# Reading a minibinder's interface with a LacI family regulator

A tyrosine on a loop of the target, a LacI family transcriptional regulator from Bacillota, meets both the first and the last helix of an 82-residue minibinder.

Target sequence: MATLKDIALKAGVSQGTVSRILNGDSTLNVAAETREKVTKIAVELGYRSVSQRHKDTRVRNQEKIKNSKNITVGIAQMFEMQELQDDIYYMMLKNMVEAECFSNGWNTVSLYRNSDGNFVKNSDGNLEGIVAIGRFTTEEIHSFEKYTSNIVFIDSSPDEMKYYSIVPNYHMAIRLVLNHFDEMGYERVAYAGAVYTYNRVKMLTMDPRFYYYKNSMINRNLFDENLVIDCEMNSGSSYEAMERYLEKNKKPPKALFISSDATAAGILKSIREHGFLVPGDCNIVTYNNTTFSESSTPPLDSIEVYLKENAKEATFALERFWNAEKLPRKIVIPCSLVIRGSIKKQENNDK

Starting binder: MYSERLLELLKEVFEDLGDKEALKEFDKAKKEAKNLKDFFKKFDEGLKKHGKSLKDYFNIGNIVDYSGKKDFDSFIEQEVKR

Here is the predicted structure of the unmutated complex.
Amino acid sequence: MATLKDIALKAGVSQGTVSRILNGDSTLNVAAETREKVTKIAVELGYRSVSQRHKDTRVRNQEKIKNSKNITVGIAQMFEMQELQDDIYYMMLKNMVEAECFSNGWNTVSLYRNSDGNFVKNSDGNLEGIVAIGRFTTEEIHSFEKYTSNIVFIDSSPDEMKYYSIVPNYHMAIRLVLNHFDEMGYERVAYAGAVYTYNRVKMLTMDPRFYYYKNSMINRNLFDENLVIDCEMNSGSSYEAMERYLEKNKKPPKALFISSDATAAGILKSIREHGFLVPGDCNIVTYNNTTFSESSTPPLDSIEVYLKENAKEATFALERFWNAEKLPRKIVIPCSLVIRGSIKKQENNDK
Amino acid sequence: MYSERLLELLKEVFEDLGDKEALKEFDKAKKEAKNLKDFFKKFDEGLKKHGKSLKDYFNIGNIVDYSGKKDFDSFIEQEVKR
């Protein structure tokens, strides 16, 4: 590598003058011709300043990390393989994360719970990042940290100062649902789905869709516990819950938000077996916009949650960690309501 | 009613843990309480006698879209509203 001395000899000026020119000293009074000559000679000899070498090294390291075939991302999800009812949503999201990693040239490896409840991988090597889908215990999160501190959560936010989080806008989703029912002439909207879950986190967790439904209905002076059809997120549980509702009330609710497509099949079966019409006797909006809501009879209005954008944001969050951005973000992904005609407009706005 | 299911799930938490002391406190609080708010107060007081806190069995801080933490007392007040 050329030295300042080499440049100075060829340009016919002192080393000090060369150094001041190449470091951008604005107080130096030299002819523009001399400045251009020194700069040209530095390029010809391949000289780079200490500042330029540091910048070039940092850029090269970032490009190596981003484009390296050695980048391996661990992917974990909260559900065991036997918890099939949620696999459609979480499996779709996991597949989209894998696809986004693949499009960036990154390897992926699945993390699974072992018999001690810790997450492990079946391959040797370190991880440059982890995408963790869903909710996890403190101990499970600690087991991720054994592999890397670059952890991005999707659909949860366990520590906003330590980890990136990509989360849905549940408040927006419920507002869209309730506003749509209101526009169609329905104020008394029922809720069907999980209210609390007790599972992998060893804690009672209120479903955020129910949280915002209840708060919204309370604020409207319309909350009624008898309009809450509490069930597990599977078709068997939802079928039996709807059967109990019909036995008690003799009619389905006129307006019903079903908190997931996974829940909707059992409810529709119950309503249909009793000869009630959807839309009409019961008007329905679902959540997740999976192929179920599209291919159902009738097709169902549903909240689109933008799974691909969730996956893409997770990959951007990993890149930010790799680029030494220390302050994580909680990124809220918007939603929209897909209209398919599962709500029949009520003639008079008398509730 | 879903509030009755909440109590069933809460009891199941301590059954799954095999926590006989907590289950005794649950049954005592359920028998003595005047309403749901009073139940949560009495049960939490009972748990604290055994070095436990009711809030540690609820995932309150993981409500994601408003960033606002709800403290346990605020959560209980909201839950008992009708």
């Amino acid at each position: 590598m050329a030295t300042l001395k080499d440049i100075a000899l060829k340009a016919g000026v002192s080393q000090g003058t060369v150094s001041r020119i190449l470091n951008g000293d604005s107080t130096l009074n030299v002819a523009a011709e001399t400045r251009e000559k020194v700069t040209k000679i530095a390029v010809e000899l391949g000289y780079r300043s200490v500042s330029q070498r540091h910048k070039d090294t940092r850029v090269r390291n970032q490009e190596k990390i981003k484009n390296s075939k050695n980048i391996t991302v661990g992917i974990a999800q909260m559900f065991e393989m036997q918890e099939l009812q949620d696999d459609i949503y979480y499996m779709m999201l996991k597949n989209m994360v894998e696809a986004e990693c693949f499009s960036n040239g990154w390897n992926t490896v699945s993390l699974y719970r072992n018999s001690d409840g810790n997450f492990v991988k079946n391959s040797d090597g370190n991880l440059e990042g982890i995408v963790a889908i869903g909710r996890f215990t403190t101990e499970e999160i600690h087991s991720f940290e054994k592999y890397t501190s670059n952890i991005v959560f999707i659909d949860s936010s366990p520590d906003e100062m330590k980890y990136y989080s990509i989360v849905p806008n549940y408040h927006m989703a419920i507002r869209l649902v309730l506003n749509h029912f209101d526009e169609m002439g329905y104020e008394r909207v029922a809720y069907a789905g999980a209210v609390y879950t007790y599972n992998r986190v060893k804690m009672l967790t209120m479903d955020p869709r129910f949280y915002y439904y209840k708060n919204s209905m309370i604020n409207r002076n319309l909350f009624d516990e008898n309009l809450v059809i509490d069930c597990e997120m599977n078709s068997g549980s939802s079928y039996e819950a709807m059967e109990r509702y019909l036995e008690k009330n003799k009619k389905p609710p006129k307006a019903l938000f079903i908190s997931s497509d996974a829940t909707a099949a059992g409810i529709l079966k119950s309503i249909r077996e009793h000869g009630f019409l959807v839309p009409g006797d019961c008007n329905i909006v679902t959540y997740n916009n999976t192929t179920f809501s599209e291919s159902s009879t009738p097709p169902l209005d549903s909240i689109e949650v933008y799974l691909k954008e969730n996956a893409k944001e997770a990959t951007f969050a990993l890149e930010r960690f790799w680029n030494a951005e220390k302050l994580p973000r909680k990124i809220v992904i918007p939603c929209s309501l897909v209209i398919r005609g599962s709500i029949k407009k009520q003639e008079n706005n008398d509730k | 009613m879903y509030s009755e299911r909440l109590l069933e799930l809460l009891k199941e938490v301590f059954e799954d843990l095999g926590d006989k002391e907590a289950l005794k406190e649950f049954d005592k609080a359920k028998k003595e309480a005047k309403n749901l708010k009073d139940f949560f107060k009495k049960f939490d007081e009972g748990l604290k006698k055994h070095g436990k806190s009711l809030k540690d069995y609820f995932n309150i801080g993981n409500i994601v879209d408003y960033s606002g933490k709800k403290d346990f007392d605020s959560f209980i007040e909201q839950e008992v509203k009708r």

That tyrosine is Y196. Nearby, the binder's backbone pairs with target L204, while its helix 4 reaches target Y211. All structures and binding effects here are computed, and none was measured.

Each candidate modifies the incumbent, the best design so far. Substitutions are always in the binder, and the partners they touch belong to the target.

## The loop around target Y196

What does D16V+Y57F+E79H do? Binder D16 touches Y198, Y57 pairs backbones with L204, and E79 hydrogen-bonds to Y196 and K214.

Prediction: The candidate ranks far lower, with no reliable placement. Lost polar groups or crowding at position 79 could be responsible, but the effects cannot be separated.

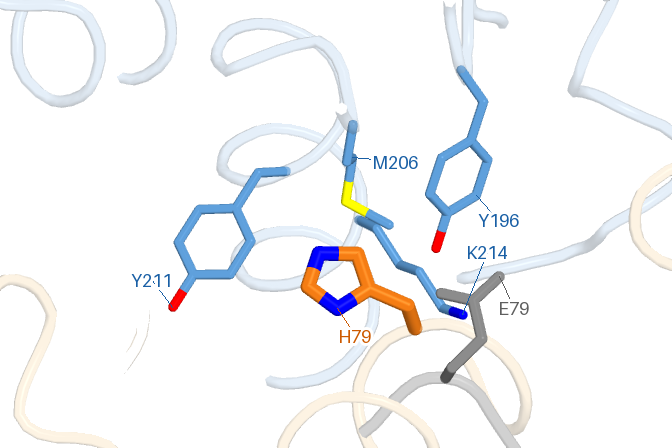
E79H overlaid on the earlier complex, with the old side chain gray, the new one orange, and target Y196, M206, Y211 and K214 blue. In every panel, a dashed line is a polar contact in that particular model; a bond that most other predictions lack is treated as absent in the text.

How does L9D+D65L+E79W fare? Binder L9 rests against Y196 and L204, D65 has no regular partner, and E79 bonds to Y196 and K214.

Prediction: The set is predicted to be very harmful, and no dependable complex emerges. Burying a charge at position 9 is plausibly costly, and tryptophan may be too bulky at 79.

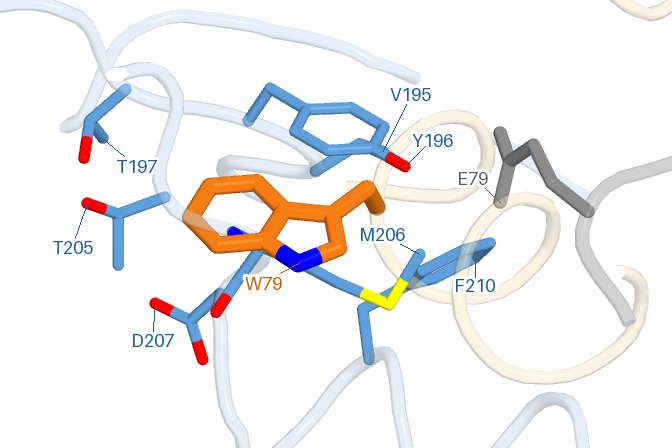
E79W overlaid on the earlier complex, near target Y196, M206 and F210.

## The charged edges

What follows from R5S alone? Binder R5 lies against D230 and forms a salt bridge with it.

Prediction: It is expected to destabilize the complex greatly, leaving the binder's position uncertain. Short, neutral serine probably cannot replace arginine's reach toward this acidic patch.

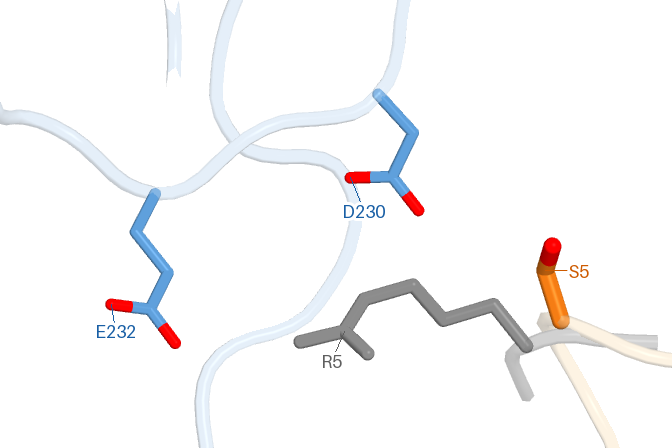
R5S overlaid on the earlier complex, beside target D230 and E232.

Where does S3K+N62E+S67T rank? Binder S3 grazes E225, N62 skims S156 through P158, and S67 has no lasting contact.

Prediction: It ranks higher and becomes the incumbent. Binder K3 forms a salt bridge with E225 despite the nearby positive K214, E62 forms one with R135, and T67 meets Y211 through packing and a backbone hydrogen bond. Complementary charges may explain the gain, though neither is tested alone.

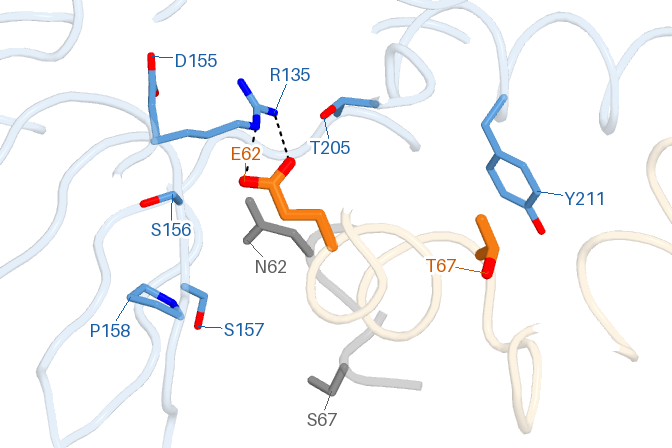
N62E and S67T with target R135, S157, T205 and Y211.

## The face of binder helix 1

What happens with L9Y+L17Y+Y57F? Binder L9 contacts Y196 and L204, L17 brushes K202, and Y57 pairs backbones with L204.

Prediction: The candidate ranks much lower and finds no trustworthy placement. With aspartate and tyrosine both appearing in poor candidates, position 9 may need leucine's size and nonpolar character, although other substitutions accompany both.

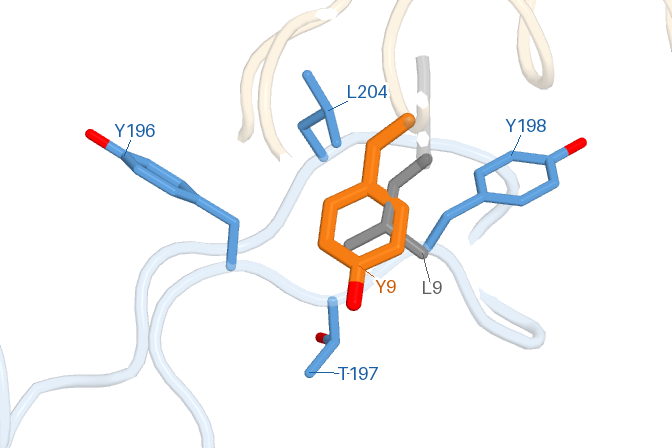
L9Y among target Y196, T197, Y198 and L204.

What is the effect of Y2I+L6R+D65W? Binder Y2 nestles among V195, F210 and V228 and hydrogen-bonds to K214. Binder L6 touches Y196 and L204, while D65 pairs with K330 near the like-charged E160.

Prediction: Severe destabilization is predicted, and the new contacts cannot be read reliably. Removing a well-enclosed ring, charging a nonpolar contact and giving up a salt bridge could each contribute.

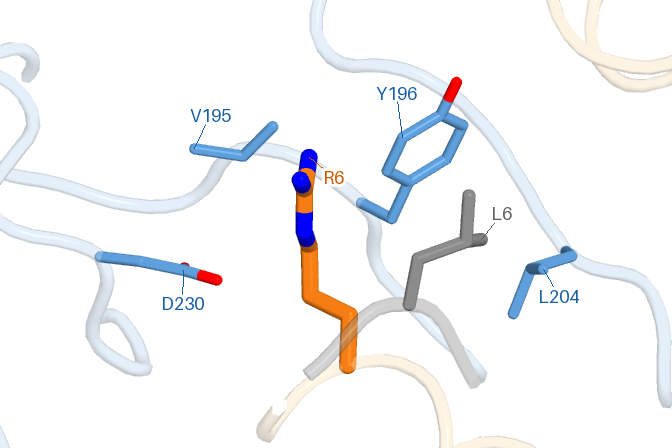
L6R overlaid on the earlier complex, near target V195, Y196, L204 and D230.

## The helix bearing target Y211

What does the reversion T67S do? Binder T67 leans on Y211 and bonds to it through the backbone.

Prediction: It is predicted to be harmless, ranking about level, and the incumbent keeps T67. Serine still touches Y211 without the hydrogen bond, suggesting that the earlier gain owes more to S3K, N62E or both.

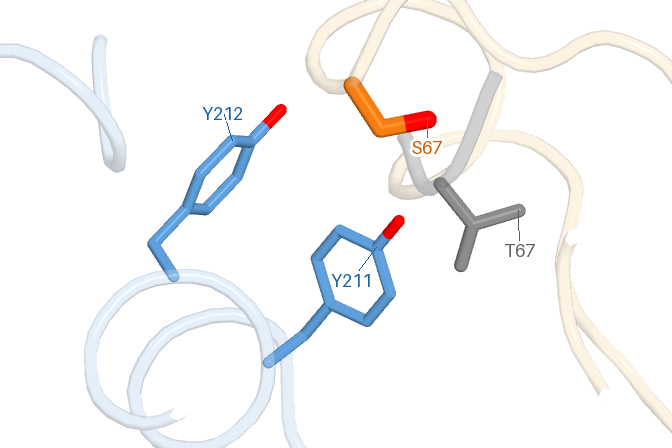
T67S beside target Y211 and Y212.

How does Q78F fare? In the incumbent, Q78 on helix 5 has no consistent partner.

Prediction: The modelled interaction gets stronger, and F78 is carried forward. It lies against M206, Y211, K214 and N215, and its backbone bonds to K214. Binder K81 gains contacts with K214 and I218, while E79 loses a salt bridge to K214. The ring probably covers a surface that glutamine leaves unused.

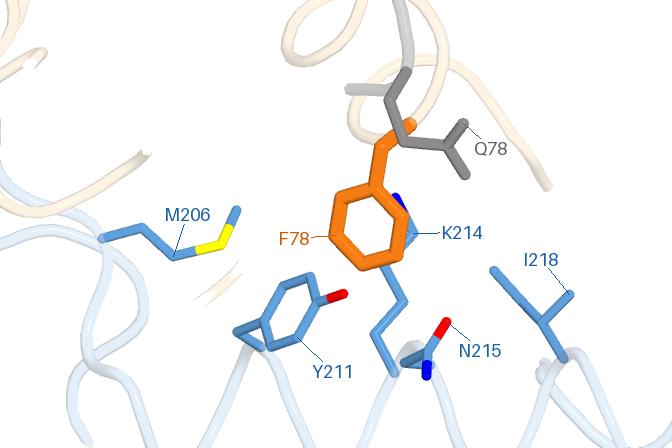
Q78F with target M206, Y211, K214, N215 and I218.

## Around target E225 and the neighboring surface

What comes of K3Y+R5K+Y66V? Binder K3 pairs with E225, and R5 now touches D230 and pairs with E232. Binder Y66 rests on P208 and Y211 and hydrogen-bonds with M206 and Y212.

Prediction: The candidate ranks far lower and docks differently. Binder Y3 only grazes Y196, K5 keeps the E232 bridge, and V66 meets V332. Losing both a charge pair and a fitted ring may undo the original orientation.

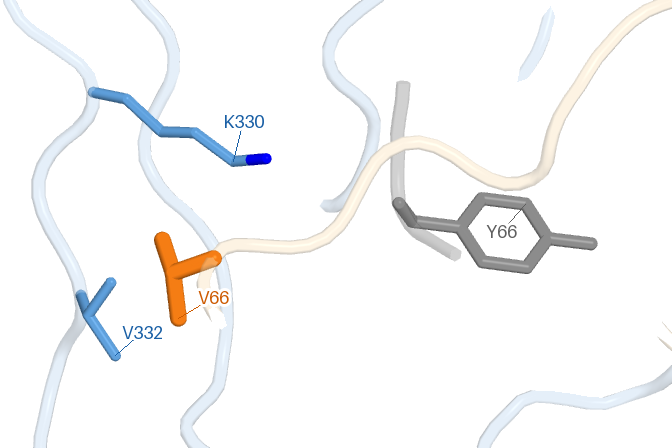
Y66V near target K330 and V332, with the old binder overlaid on the new arrangement.

What does R82S do alone? The binder's terminal R82 makes only glancing contact with F223 and E225.

Prediction: It is predicted to be very harmful. The binder shifts, S82 brushes E139, and binder L9 loses Y196. Arginine's faint contacts do not explain so large an effect.

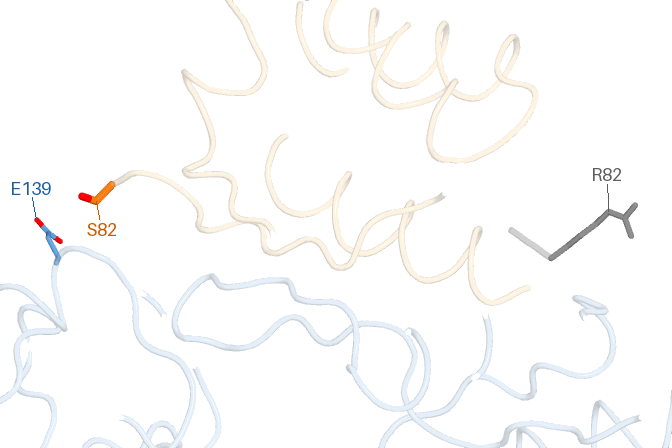
R82S near target E139, with the old binder overlaid on the new arrangement.

Where does K69F+E79I+R82S rank? Binder K69, in a loop, skims Y211, E79 bonds to Y196 and K214, and R82 grazes F223 and E225.

Prediction: It ranks higher and takes over as incumbent. Binder F69 settles against Y211, I79 keeps the Y196 packing and the backbone bond to K214, and S82 touches E225. Nonpolar contact with the target's tyrosines may outweigh the lost hydrogen bond to Y196, though no substitution earns sole credit. The effect of R82S evidently depends on its companions.

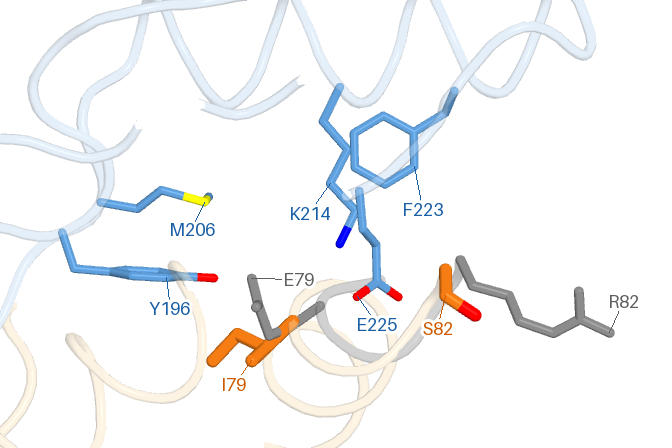
E79I and R82S with target Y196, K214, F223 and E225.

## Binder helices 4 and 5

What happens with Y66T+F78L+S82R? Binder Y66 sits on P208 and Y211, F78 spans M206, Y211, K214 and N215, and S82 touches E225.

Prediction: The modelled interaction gets much weaker. Binder T66 merely brushes K330 and L78 misses N215, although R82 forms a salt bridge with E225. The smaller side chains probably cannot replace the rings' coverage.

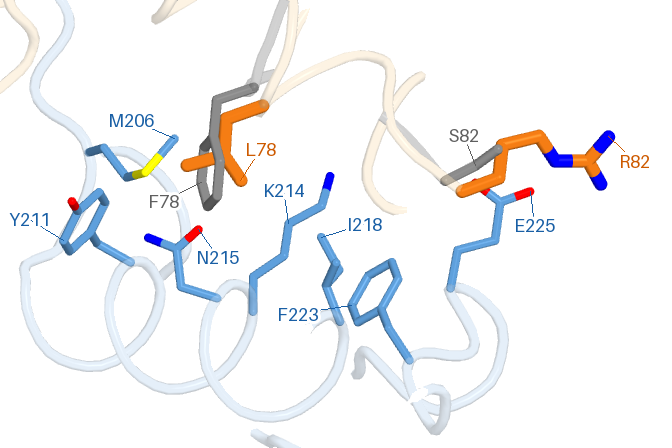
F78L and S82R with target M206, Y211, N215 and E225.

And with Y66P+F78L+I79E? Binder Y66 and F78 both contact Y211, while I79 rests on Y196.

Prediction: This set is expected to destabilize the complex greatly. Binder P66 only skims K330 and L78 again loses N215, while E79 regains its hydrogen bond to Y196. Ring loss is again a plausible cause, and proline may also strain helix 4.

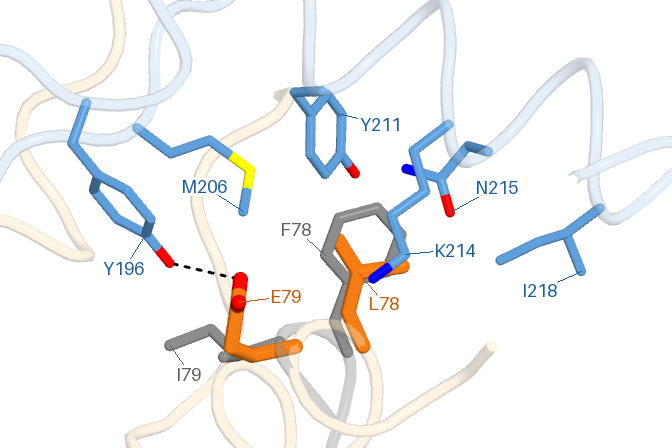
F78L and I79E with target Y196, M206, Y211 and K214.

## The flanks of the site

How does Y2L+L6Y+F58M fare? Binder Y2 lies among V195, Y196, F210 and V228 and bonds to K214, L6 touches Y196, and F58 touches L204.

Prediction: It ranks far lower, and the binder shifts. Binder L2 retains V195 and F210 but loses V228 and the K214 bond, Y6 contacts Y196 and L204, and M58 only grazes K202. As with isoleucine earlier, an aliphatic residue may fill the Y2 site poorly, though neither is tested alone.

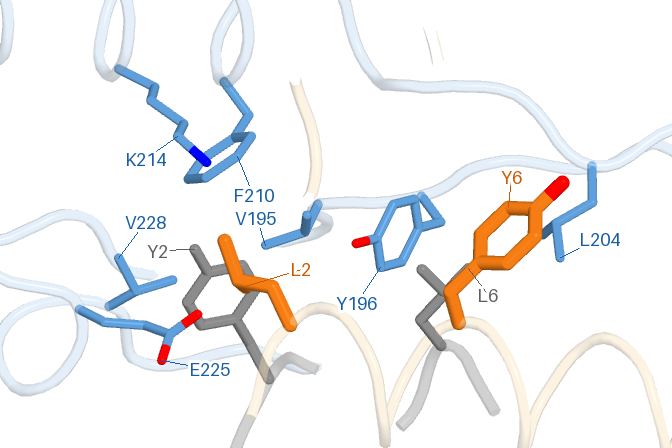
Y2L and L6Y with target V195, Y196, F210, K214 and V228.

What follows from D16R+E62D+Y66F? Binder D16 hydrogen-bonds to Y198, E62 pairs with R135 and bonds to T205, and the Y66 hydroxyl bonds to the backbone of M206.

Prediction: The modelled interaction gets weaker, so the incumbent stays. Binder R16 contacts K202 instead of Y198, and D62 keeps R135 but loses T205. Binder F66 keeps P208 and meets D155, V167 and Y170, without the M206 bond. The missing hydrogen bonds may together account for the decline.

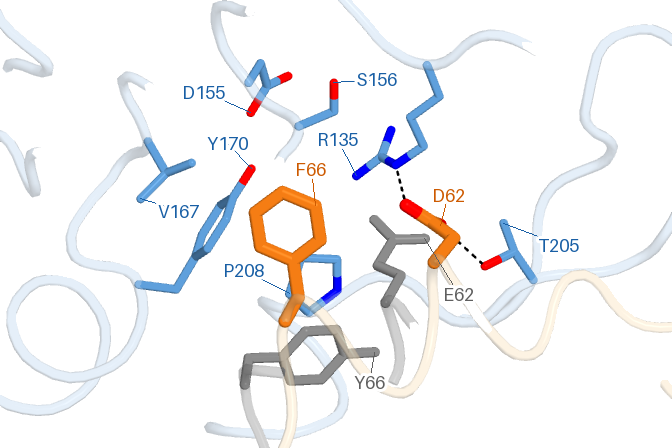
Y66F and E62D with target R135, Y170, T205 and P208.

## The whole interface

The best design carries S3K+N62E+S67T+K69F+Q78F+E79I+R82S. It ranks far higher than the start, and its interface is predicted with confidence.

Final binder: MYKERLLELLKEVFEDLGDKEALKEFDKAKKEAKNLKDFFKKFDEGLKKHGKSLKDYFNIGEIVDYTGFKDFDSFIEFIVKS

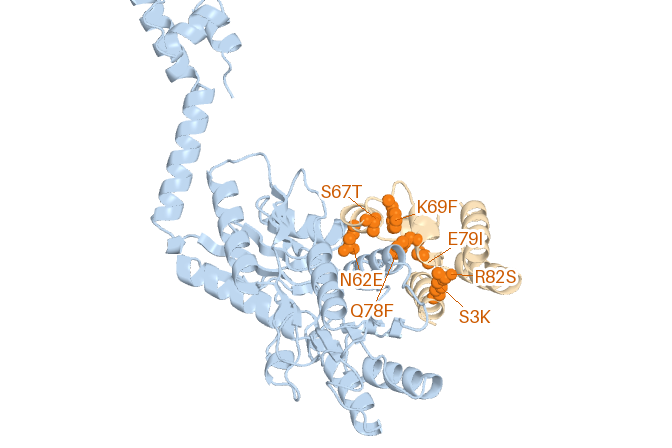
The final complex, with the target pale blue, the binder pale orange, and side chains that differ from the start as orange spheres.

On binder helix 1, the predictions favor tyrosine at 2 against target F210 and V228, and leucines at 6 and 9 against Y196. Arginine at 5 and lysine at 3 suit the acidic edge formed by target D230 and E225. The binder backbone at 57 and 59 pairs with target L204, while glutamate at 62 reaches both R135 and T205.

Around target Y211, the predictions favor aromatic rings: phenylalanine at 78, supported by a lone substitution, along with tyrosine at 66 and phenylalanine at 69, supported only in combinations. Isoleucine fits at 79, position 67 accepts serine or threonine, and position 82 depends on context. The predictions argue against serine at 5 and, less directly, against removing the rings at 2, 66 and 78 or putting charged or bulky aromatic side chains at 6 and 9.